Client: The target is an ATPase AAA-type core domain-containing protein from Bacteroidota.

Target sequence: MDNFINYVEINNFKSIRHLELSDFKRINLFIGRPNVGKSNLLEALSLFSLPYLWENSPRKLTEIIRLESQRELFYEGDTSKGISIRVGLMGIQDIRENCHIDFNRQTGGLNAEIFVSRRDNNKLNFDEYRSHSGFSPDSSYIVQYTIDQKFKLSDYFGTESRHFINYIKRYEFSPRVKYKELKIPFLQPPFGSNMLYVLELMPKLKEVYAQWFRQYGLRLVSDLSSQSLKILKDKGDEVFLLPYSSIADTLQRIIFYKTAVASNENSVLLFEEPEAHAYPPYIAEFTQEVIRSVTNQFFIVTHSPLIVNDFLEGSIDDLAIFMVDFKDGQTVAKPLTRDEIKEVHQYGVDLFFNNEAYLS

Starting binder: GLSEEETKRFMFLQYLADRANREGDKAKEEFLLRQIYRLVGPNASFEEYLRLQLENVGRYEFTDEAVAEQERIIEAAQ

In silico complex, binder last:
């Protein structure tokens, strides 16, 4: 796995003053009580998926970050300090990607910068990053975004003339996605606007979905002229053509997440509550896809004991579990040890009722 | 299997849960998903949920009047 994350540092982002996490596995679950900042942790990583918003209308930061005001993005609303997210690919001493966000007093908006360093043998902190603006002439990629007062990405600047494609990809199901012809060989983050193209590239996956519909006299079809999915029911000389939205959101959601997983390789995939709104048997369709996906890494916020149990049963050696809590005015997170994970599996411990036992 | 009335209830529960999600009413959505789970059963397979959904796709109109009627029936079935 060429893009395996092994270290994350988050500074001054929402409920997180300072957080360092390491010892990731292929599958990383973040669990804990409501309102402790699990979503904020995943949103910090989602900032590396900003380049994909540029391809989407309306190009808003709020498509991946829950925000009502610019100050909310900063720890305790303090816009005098920047936000810093650092990612290490080969371990704690190999920082490869950095995201930095400042409040822009002149515009009332935000300036975001993502850069990749090829020569970072030292750990960066927030102050050191700012003193090394431009970090190194050996940096491969720098992309910068101006974000206005309404959270729209208004300007783009990069060291290359083409869009920077990041291996860290945030996905979120939207029943309101508008498909478009975008010839990228993986499902387009965050909402999968290129679903039709990806399914054409992946006939075996398309056939899995087609079989689900065919069993009940239906066909899942692509309408290329309208860039839409349709459900066709043949009634002799008449055909019933129904929109894809005629099926439940839960089935659409499973198709979305399975396609996101199956269309990617050598990538880091970020999912927030992929089990949400899903019937229990639908959850296994997602978890089995993740278990089979040996070239991708996963960061998943979940409230589902079923998700946790499926990964304990199917991938315990590739699984890390992080207990997230709110303590001393900030979000904290602690990995379970290998012994603790085995104990949870062996005795069927409910981490959602027993979270305190694994926080201390 | 589900009766014809229970099948109609399932389809309306699904419509209502989807609507609650889109409106941001998480508590209502969770309640409705639990009613679906109780109606279909804890041991229902992926294939059973697919069958219920796909055999009945496009069968019902979700007018305000029909929704209100089914909401009353759903409450009464508790």
């Amino acid at each position: 796995m060429d893009n395996f994350i092994n270290y994350v540092e988050i500074n001054n982002f929402k409920s997180i003053r300072h957080l360092e996490l390491s010892d990731f596995k292929r599958i990383n679950l973040f669990i804990g009580r409501p309102n402790v900042g699990k979503s904020n942790l995943l949103e910090a990583l989602s900032l590396f998926s900003l380049p994909y918003l540029w391809e989407n209308s309306p190009r808003k930061l709020t498509e991946i970050i829950r925000l009502e005001s610019q100050r909310e993005l900063f720890y305790e609303g303090d816009t005098s300090k920047g936000i810093s997210i650092r990612v290490g690919l080969m371990g704690i001493q190999d920082i490869r990607e950095n995201c930095h966000i400042d409040f822009n007093r002149q515009t009332g908006g935000l300036n975001a910068e993502i850069f990749v360093s090829r020569r970072d043998n030292n750990k960066l902190n927030f102050d050191e990053y700012r003193s090394h603006s431009g970090f190194s002439p050996d940096s491969s990629y720098i992309v910068q975004y101006t974000i206005d007062q309404k959270f729209k990405l208004s300007d783009y600047f990069g060291t290359e003339s083409r869009h920077f494609i990041n291996y860290i990809k945030r996905y979120e199901f939207s029943p309101r996605v508008k498909y478009k012809e975008l010839k990228i060989p993986f499902l387009q983050p965050p909402f999968g606007s290129n679903m039709l193209y990806v399914l054409e590239l992946m006939p075996k996956l398309k056939e899995v979905y087609a079989q689900w519909f065919r069993q009940y006299g239906l066909r899942l079809v692509s309408d290329l002229s309208s860039q839409s999915l349709k459900i066709l029911k043949d009634k002799g000389d008449e055909v019933f053509l129904l929109p894809y939205s005629s099926i439940a959101d839960t089935l659409q959601r499973i198709i979305f997440y399975k396609t996101a997983v199956a269309s990617n390789e050598n990538s880091v995939l970020l999912f927030e509550e992929p089990e949400a709104h899903a019937y229990p048997p639908y959850i296994a369709e997602f978890t089995q896809e993740v278990i089979r996906s040996v070239t991708n890494q996963f960061f998943i916020v979940t409230h589902s004991p079923l998700i946790v149990n499926d990964f304990l049963e199917g991938s315990i050696d590739d699984l890390a579990i992080f207990m997230v809590d709110f303590k001393d005015g900030q979000t904290v997170a602690k990995p379970l040890t290998r012994d603790e994970i085995k104990e949870v599996h062996q005795y069927g411990v409910d981490l959602f009722f027993n979270n305190e036992a694994y926080l201390s | 299997g589900l009766s014809e009335e229970e099948t109609k209830r399932f389809m309306f529960l699904q419509y209502l849960a989807d609507r609650a999600n889109r409106e941001g009413d998480k508590a209502k959505e969770e309640f409705l998903l639990r009613q679906i789970y109780r109606l279909v059963g804890p041991n229902a397979s992926f294939e059973e949920y697919l069958r219920l959904q796909l055999e009945n796709v496009g069968r019902y109109e979700f007018t305000d009047e029909a929704v209100a009627e089914q909401e009353r029936i759903i409450e009464a079935a508790q």

Consultant: All structures and binding outcomes here are computed by a model, and none is measured experimentally.

Client: The first step is V57->S in the binder. What happens?

Consultant: Predicted affinity decreases, so the starting design remains the current lead. V57 sits in a binder loop and rests against target L218, L242, S246 and I247. Serine only grazes L242 and I247, and is probably too small and polar for this mostly hydrophobic patch. New hydrogen bonds from binder N21 and Q53 do not make up the difference.

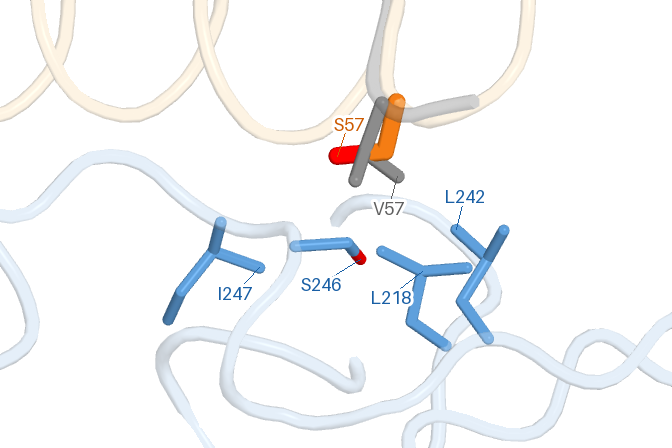
Binder V57->S, with the old side chain gray, the new one orange, and target L218, L242, S246 and I247 blue. Only one of the repeated predictions is pictured each time, with dashes for its possible hydrogen bonds; some don't hold up in repeat predictions, and the text doesn't count them.

Client: What about Y49->Q, in the binder's third helix?

Consultant: The substitution is computed to be unfavorable. Tyrosine lies against target Y279, while glutamine touches both Y279 and Y282. Reaching an extra neighbor is apparently worth less than having a broad aromatic ring against this aromatic surface.

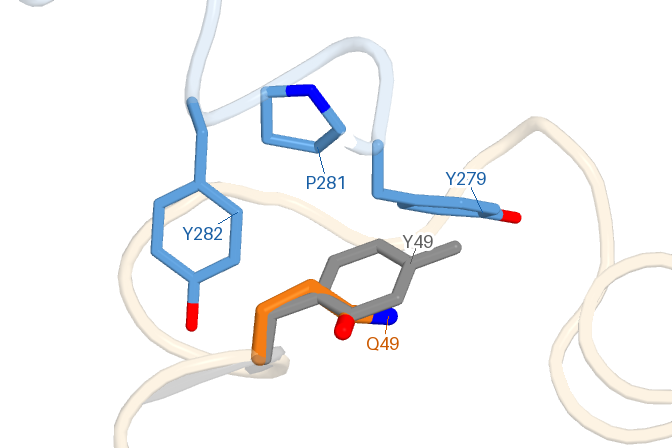
Binder Y49->Q beside target Y279, P281 and Y282.

Client: And L54->F, further along that helix?

Consultant: Computed binding goes down. Leucine nestles among target F213, Y216, L218 and L251. Phenylalanine keeps those partners and adds W212 and I247, but contacts shift elsewhere: binder N21, for example, leaves target H277 and hydrogen bonds to D249. The larger ring may fit only by nudging the binder into a poorer position.

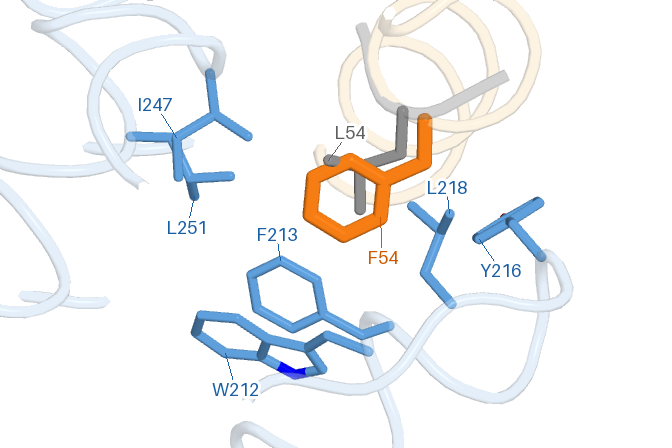
Binder L54->F among target W212, F213, Y216, L218, I247 and L251.

Client: How does L54->Q fare?

Consultant: Predicted affinity decreases sharply. Where leucine fills a hydrophobic pocket, the glutamine variant cannot be placed reliably on the target, so there are no new contacts to interpret. A likely cause is the cost of burying an amide, which gives up its hydrogen bonds to water.

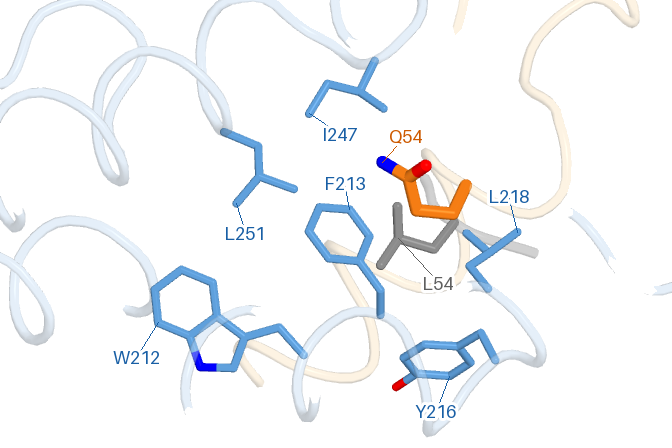
Binder L54->Q with target W212, F213, Y216, L218, I247 and L251.

Client: What does L54->K do?

Consultant: It is computed to be strongly unfavorable, and the model finds no trustworthy bound arrangement. Lysine has a long hydrocarbon stem, but its charged tip is presumably hard to accommodate among the rings and leucines that surround binder L54.

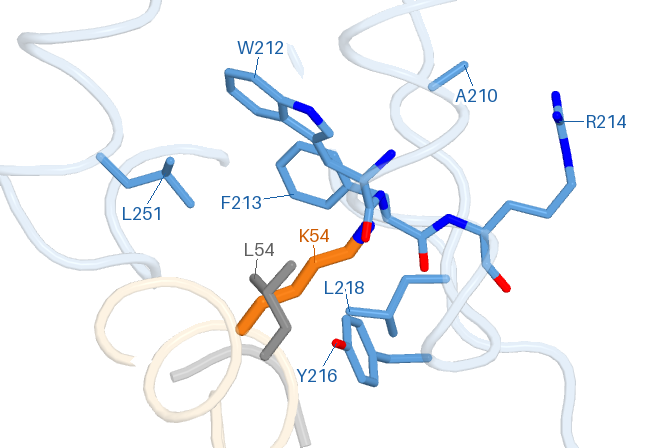
Binder L54->K laid onto the earlier design's pose, near target W212, F213, Y216, L218 and L251.

Client: Next is A44->G, in a binder loop.

Consultant: Computed binding is essentially unchanged, and the current lead keeps alanine. A44 only brushes target P281, and glycine makes similarly faint contact with Y279 and P281. The methyl group seems to contribute little.

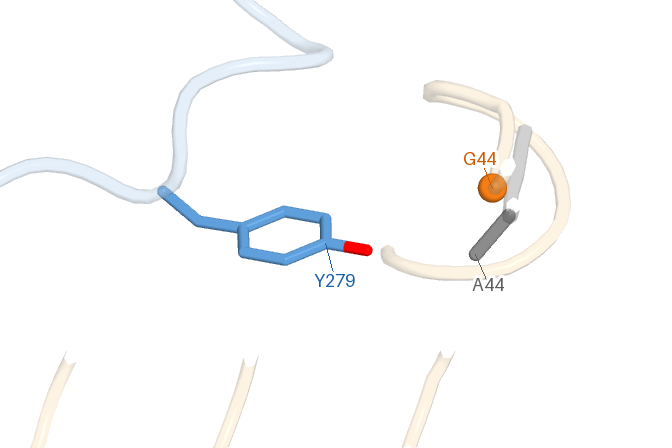
Binder A44->G near target Y279.

Client: What comes of Q53->I, in the third helix?

Consultant: Predicted affinity stays about level, so the substitution is not carried forward. Glutamine contacts target I247 and A248, whereas isoleucine retains only A248. Binder Y49 gains a hydrogen bond to target T250, so a small loss and a small gain may cancel.

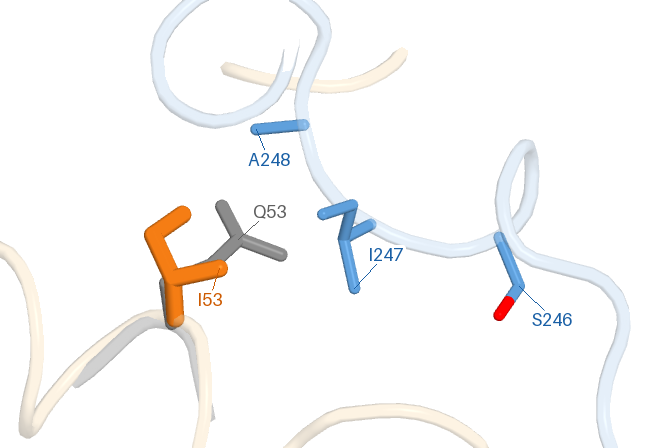
Binder Q53->I beside target S246, I247 and A248.

Client: And L50->Q, a turn earlier in that helix?

Consultant: Computed binding goes down at this step. Both side chains lie against target W212 and L251, and a few contacts even appear elsewhere. With the same partners, the difference probably lies in chemistry: leucine benefits from being shielded from water by these nonpolar groups, while glutamine pays for it.

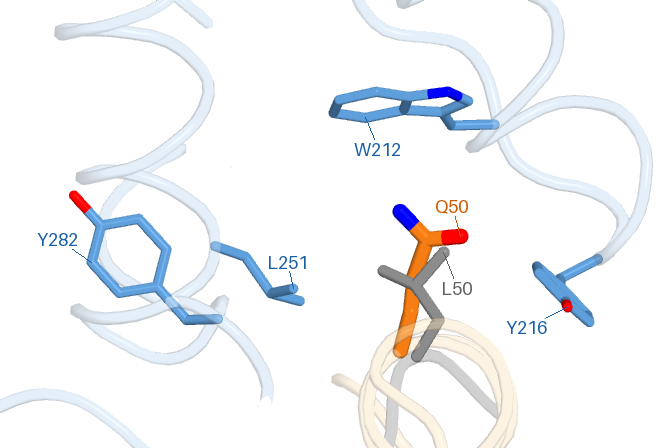
Binder L50->Q with target W212, Y216, L251 and Y282.

Client: What is the result of L54->P?

Consultant: Predicted affinity decreases greatly, leaving no dependable picture of the complex. Proline lacks the backbone NH that helps hold a helix together, and it has less reach than leucine. It may both distort the binder's third helix and leave the pocket around target F213 unfilled.

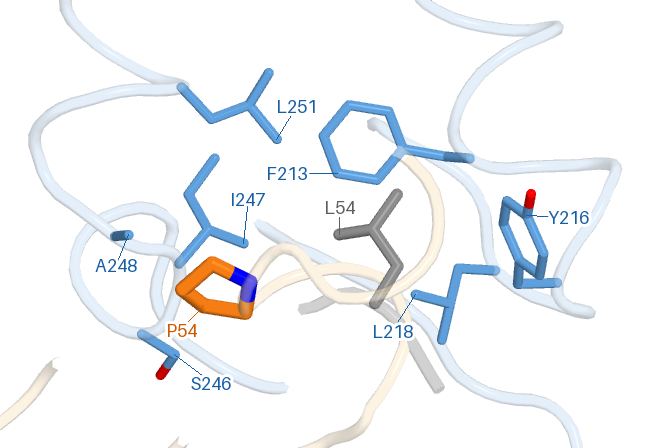
Binder L54->P laid onto the earlier design's pose, near target F213, Y216, L218, I247 and L251.

Client: How about Y37->E, in the second helix?

Consultant: Predicted affinity increases, and this variant becomes the current lead. Tyrosine has no consistent contact with the target, and glutamate only skims target P280. Elsewhere, binder D18 gains a hydrogen bond to target H277, and binder Q53 gains one to target Y282. Meanwhile H277 loses its hydrogen bond with binder N21 and its contact with binder L33. The glutamate's own contact does not explain the gain, which may be indirect.

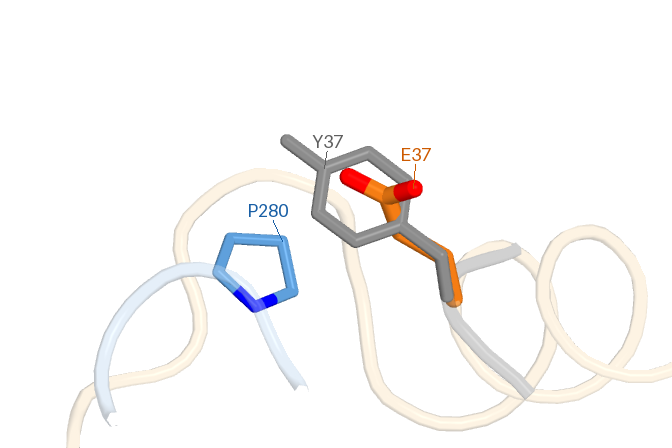
Binder Y37->E near target P280.

Client: With E37 in place, what does L54->E give?

Consultant: Computed binding goes down steeply, and the binder's position on the target becomes uncertain. Leucine's partners, target F213, Y216, L218 and L251, offer no positive charge to balance a carboxylate. Since glutamine and lysine also fare very poorly, polarity itself looks like the problem, whatever the charge.

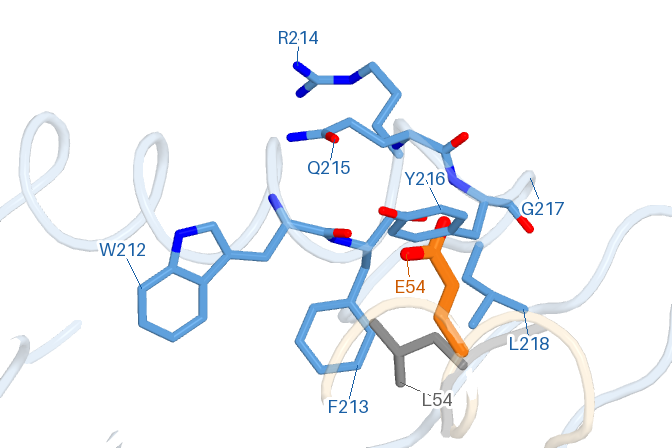
Binder L54->E laid onto the earlier design's pose, beside target residues W212 through L218.

Client: What about R51->K, in the third helix?

Consultant: It is computed to be roughly neutral, so arginine stays. Either residue leans on target Y216, suggesting that both long, basic side chains can cover the ring. Binder N21 gains a hydrogen bond to target D249, while binder D18 loses its bond to target H277 and binder V57 parts from target I247.

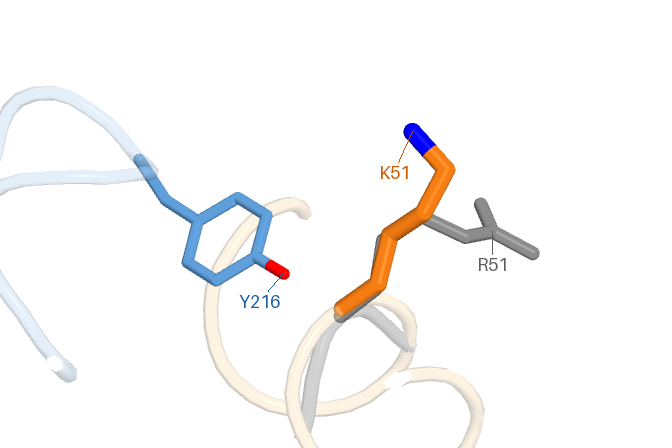
Binder R51->K beside target Y216.

Client: And L54->M?

Consultant: Predicted affinity decreases. Methionine keeps leucine's contacts with target F213, Y216 and L218 but misses L251. Among other shifts, binder V57 loses target I247. Like phenylalanine, methionine costs less than the polar residues or proline, which suggests that hydrophobicity matters most here and that leucine's branched shape adds a closer fit.

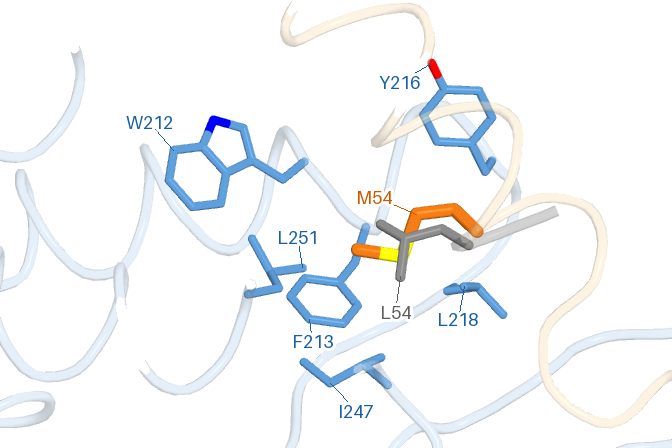
Binder L54->M among target W212, F213, Y216, L218, I247 and L251.

Client: What happens with N21->S, in the first helix?

Consultant: Computed binding holds about steady, and the current lead retains N21. Asparagine touches target H277, and serine both touches it and hydrogen bonds to it. Binder L33 and E37 pick up some packing, but binder D18 loses its own bond to that histidine, so one hydrogen bond may simply replace another.

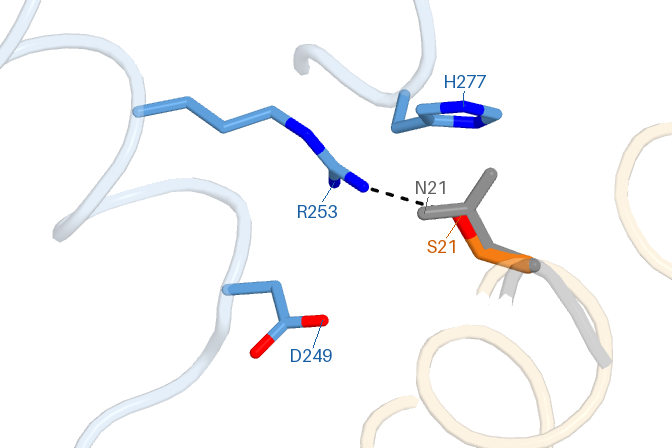
Binder N21->S with target D249, R253 and H277.

Client: How does E29->D, in the second helix, turn out?

Consultant: The substitution is computed to be favorable and joins E37 in the current lead. Both acids sit against target H277 and hydrogen bond to it. The new contacts are elsewhere: binder K26 forms a salt bridge with target E273, binder L33 returns to target H277, and binder D18 meets target A248. Aspartate is one methylene shorter, so keeping the same bond may draw this part of the binder closer.

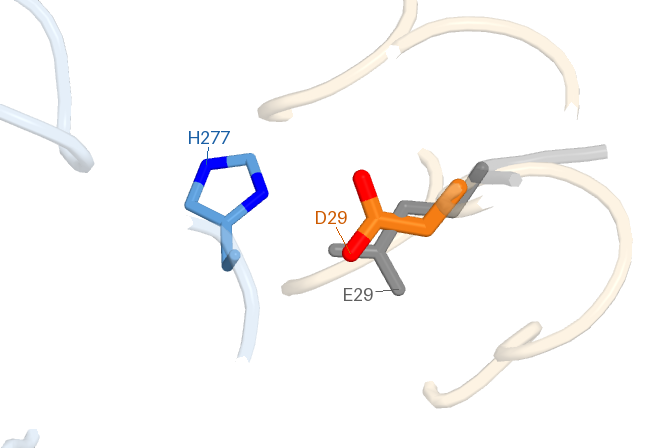
Binder E29->D beside target H277.

Client: Which design is best overall?

Consultant: The one carrying Y37->E and E29->D, with no other substitutions. Its predicted affinity is far higher than that of the starting design, and its interface is modelled with confidence.

Final binder: GLSEEETKRFMFLQYLADRANREGDKAKDEFLLRQIERLVGPNASFEEYLRLQLENVGRYEFTDEAVAEQERIIEAAQ

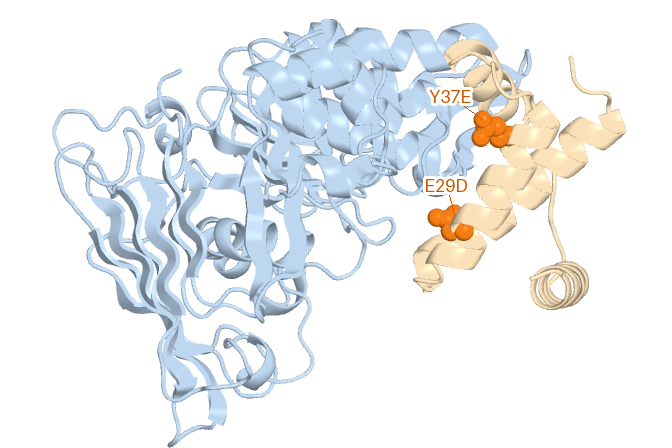
The whole final complex, with the target pale blue, the binder pale orange, and the side chains changed by Y37->E and E29->D as orange spheres.

Client: So what does this target want from a binder?

Consultant: The predictions favor a well-fitted hydrophobic face on the binder's third helix and the loop after it. That means leucine at 54 for the pocket of target F213, Y216, L218 and L251, leucine at 50 against target W212 and L251, and valine at 57 against target L218, L242 and I247. They also favor an aromatic residue at 49, beside target Y279. Binder F46 adds a ring against target W212 and Y282, though no step tests it.

On the polar side, they favor a short acid at binder 29 that hydrogen bonds to target H277, and glutamate over tyrosine at the peripheral position 37. Modelled salt bridges from binder K26 to target E273 and from binder R22 to target D249 accompany these, although their separate contributions are untested. Binder positions 21, 44, 51 and 53 each tolerate the one alternative tried.

Above all, the predictions argue against a polar residue, a charge or proline at binder 54. Phenylalanine or methionine there, and the polar replacements tried at 49, 50 and 57, are also disfavored, even when they keep or add contacts.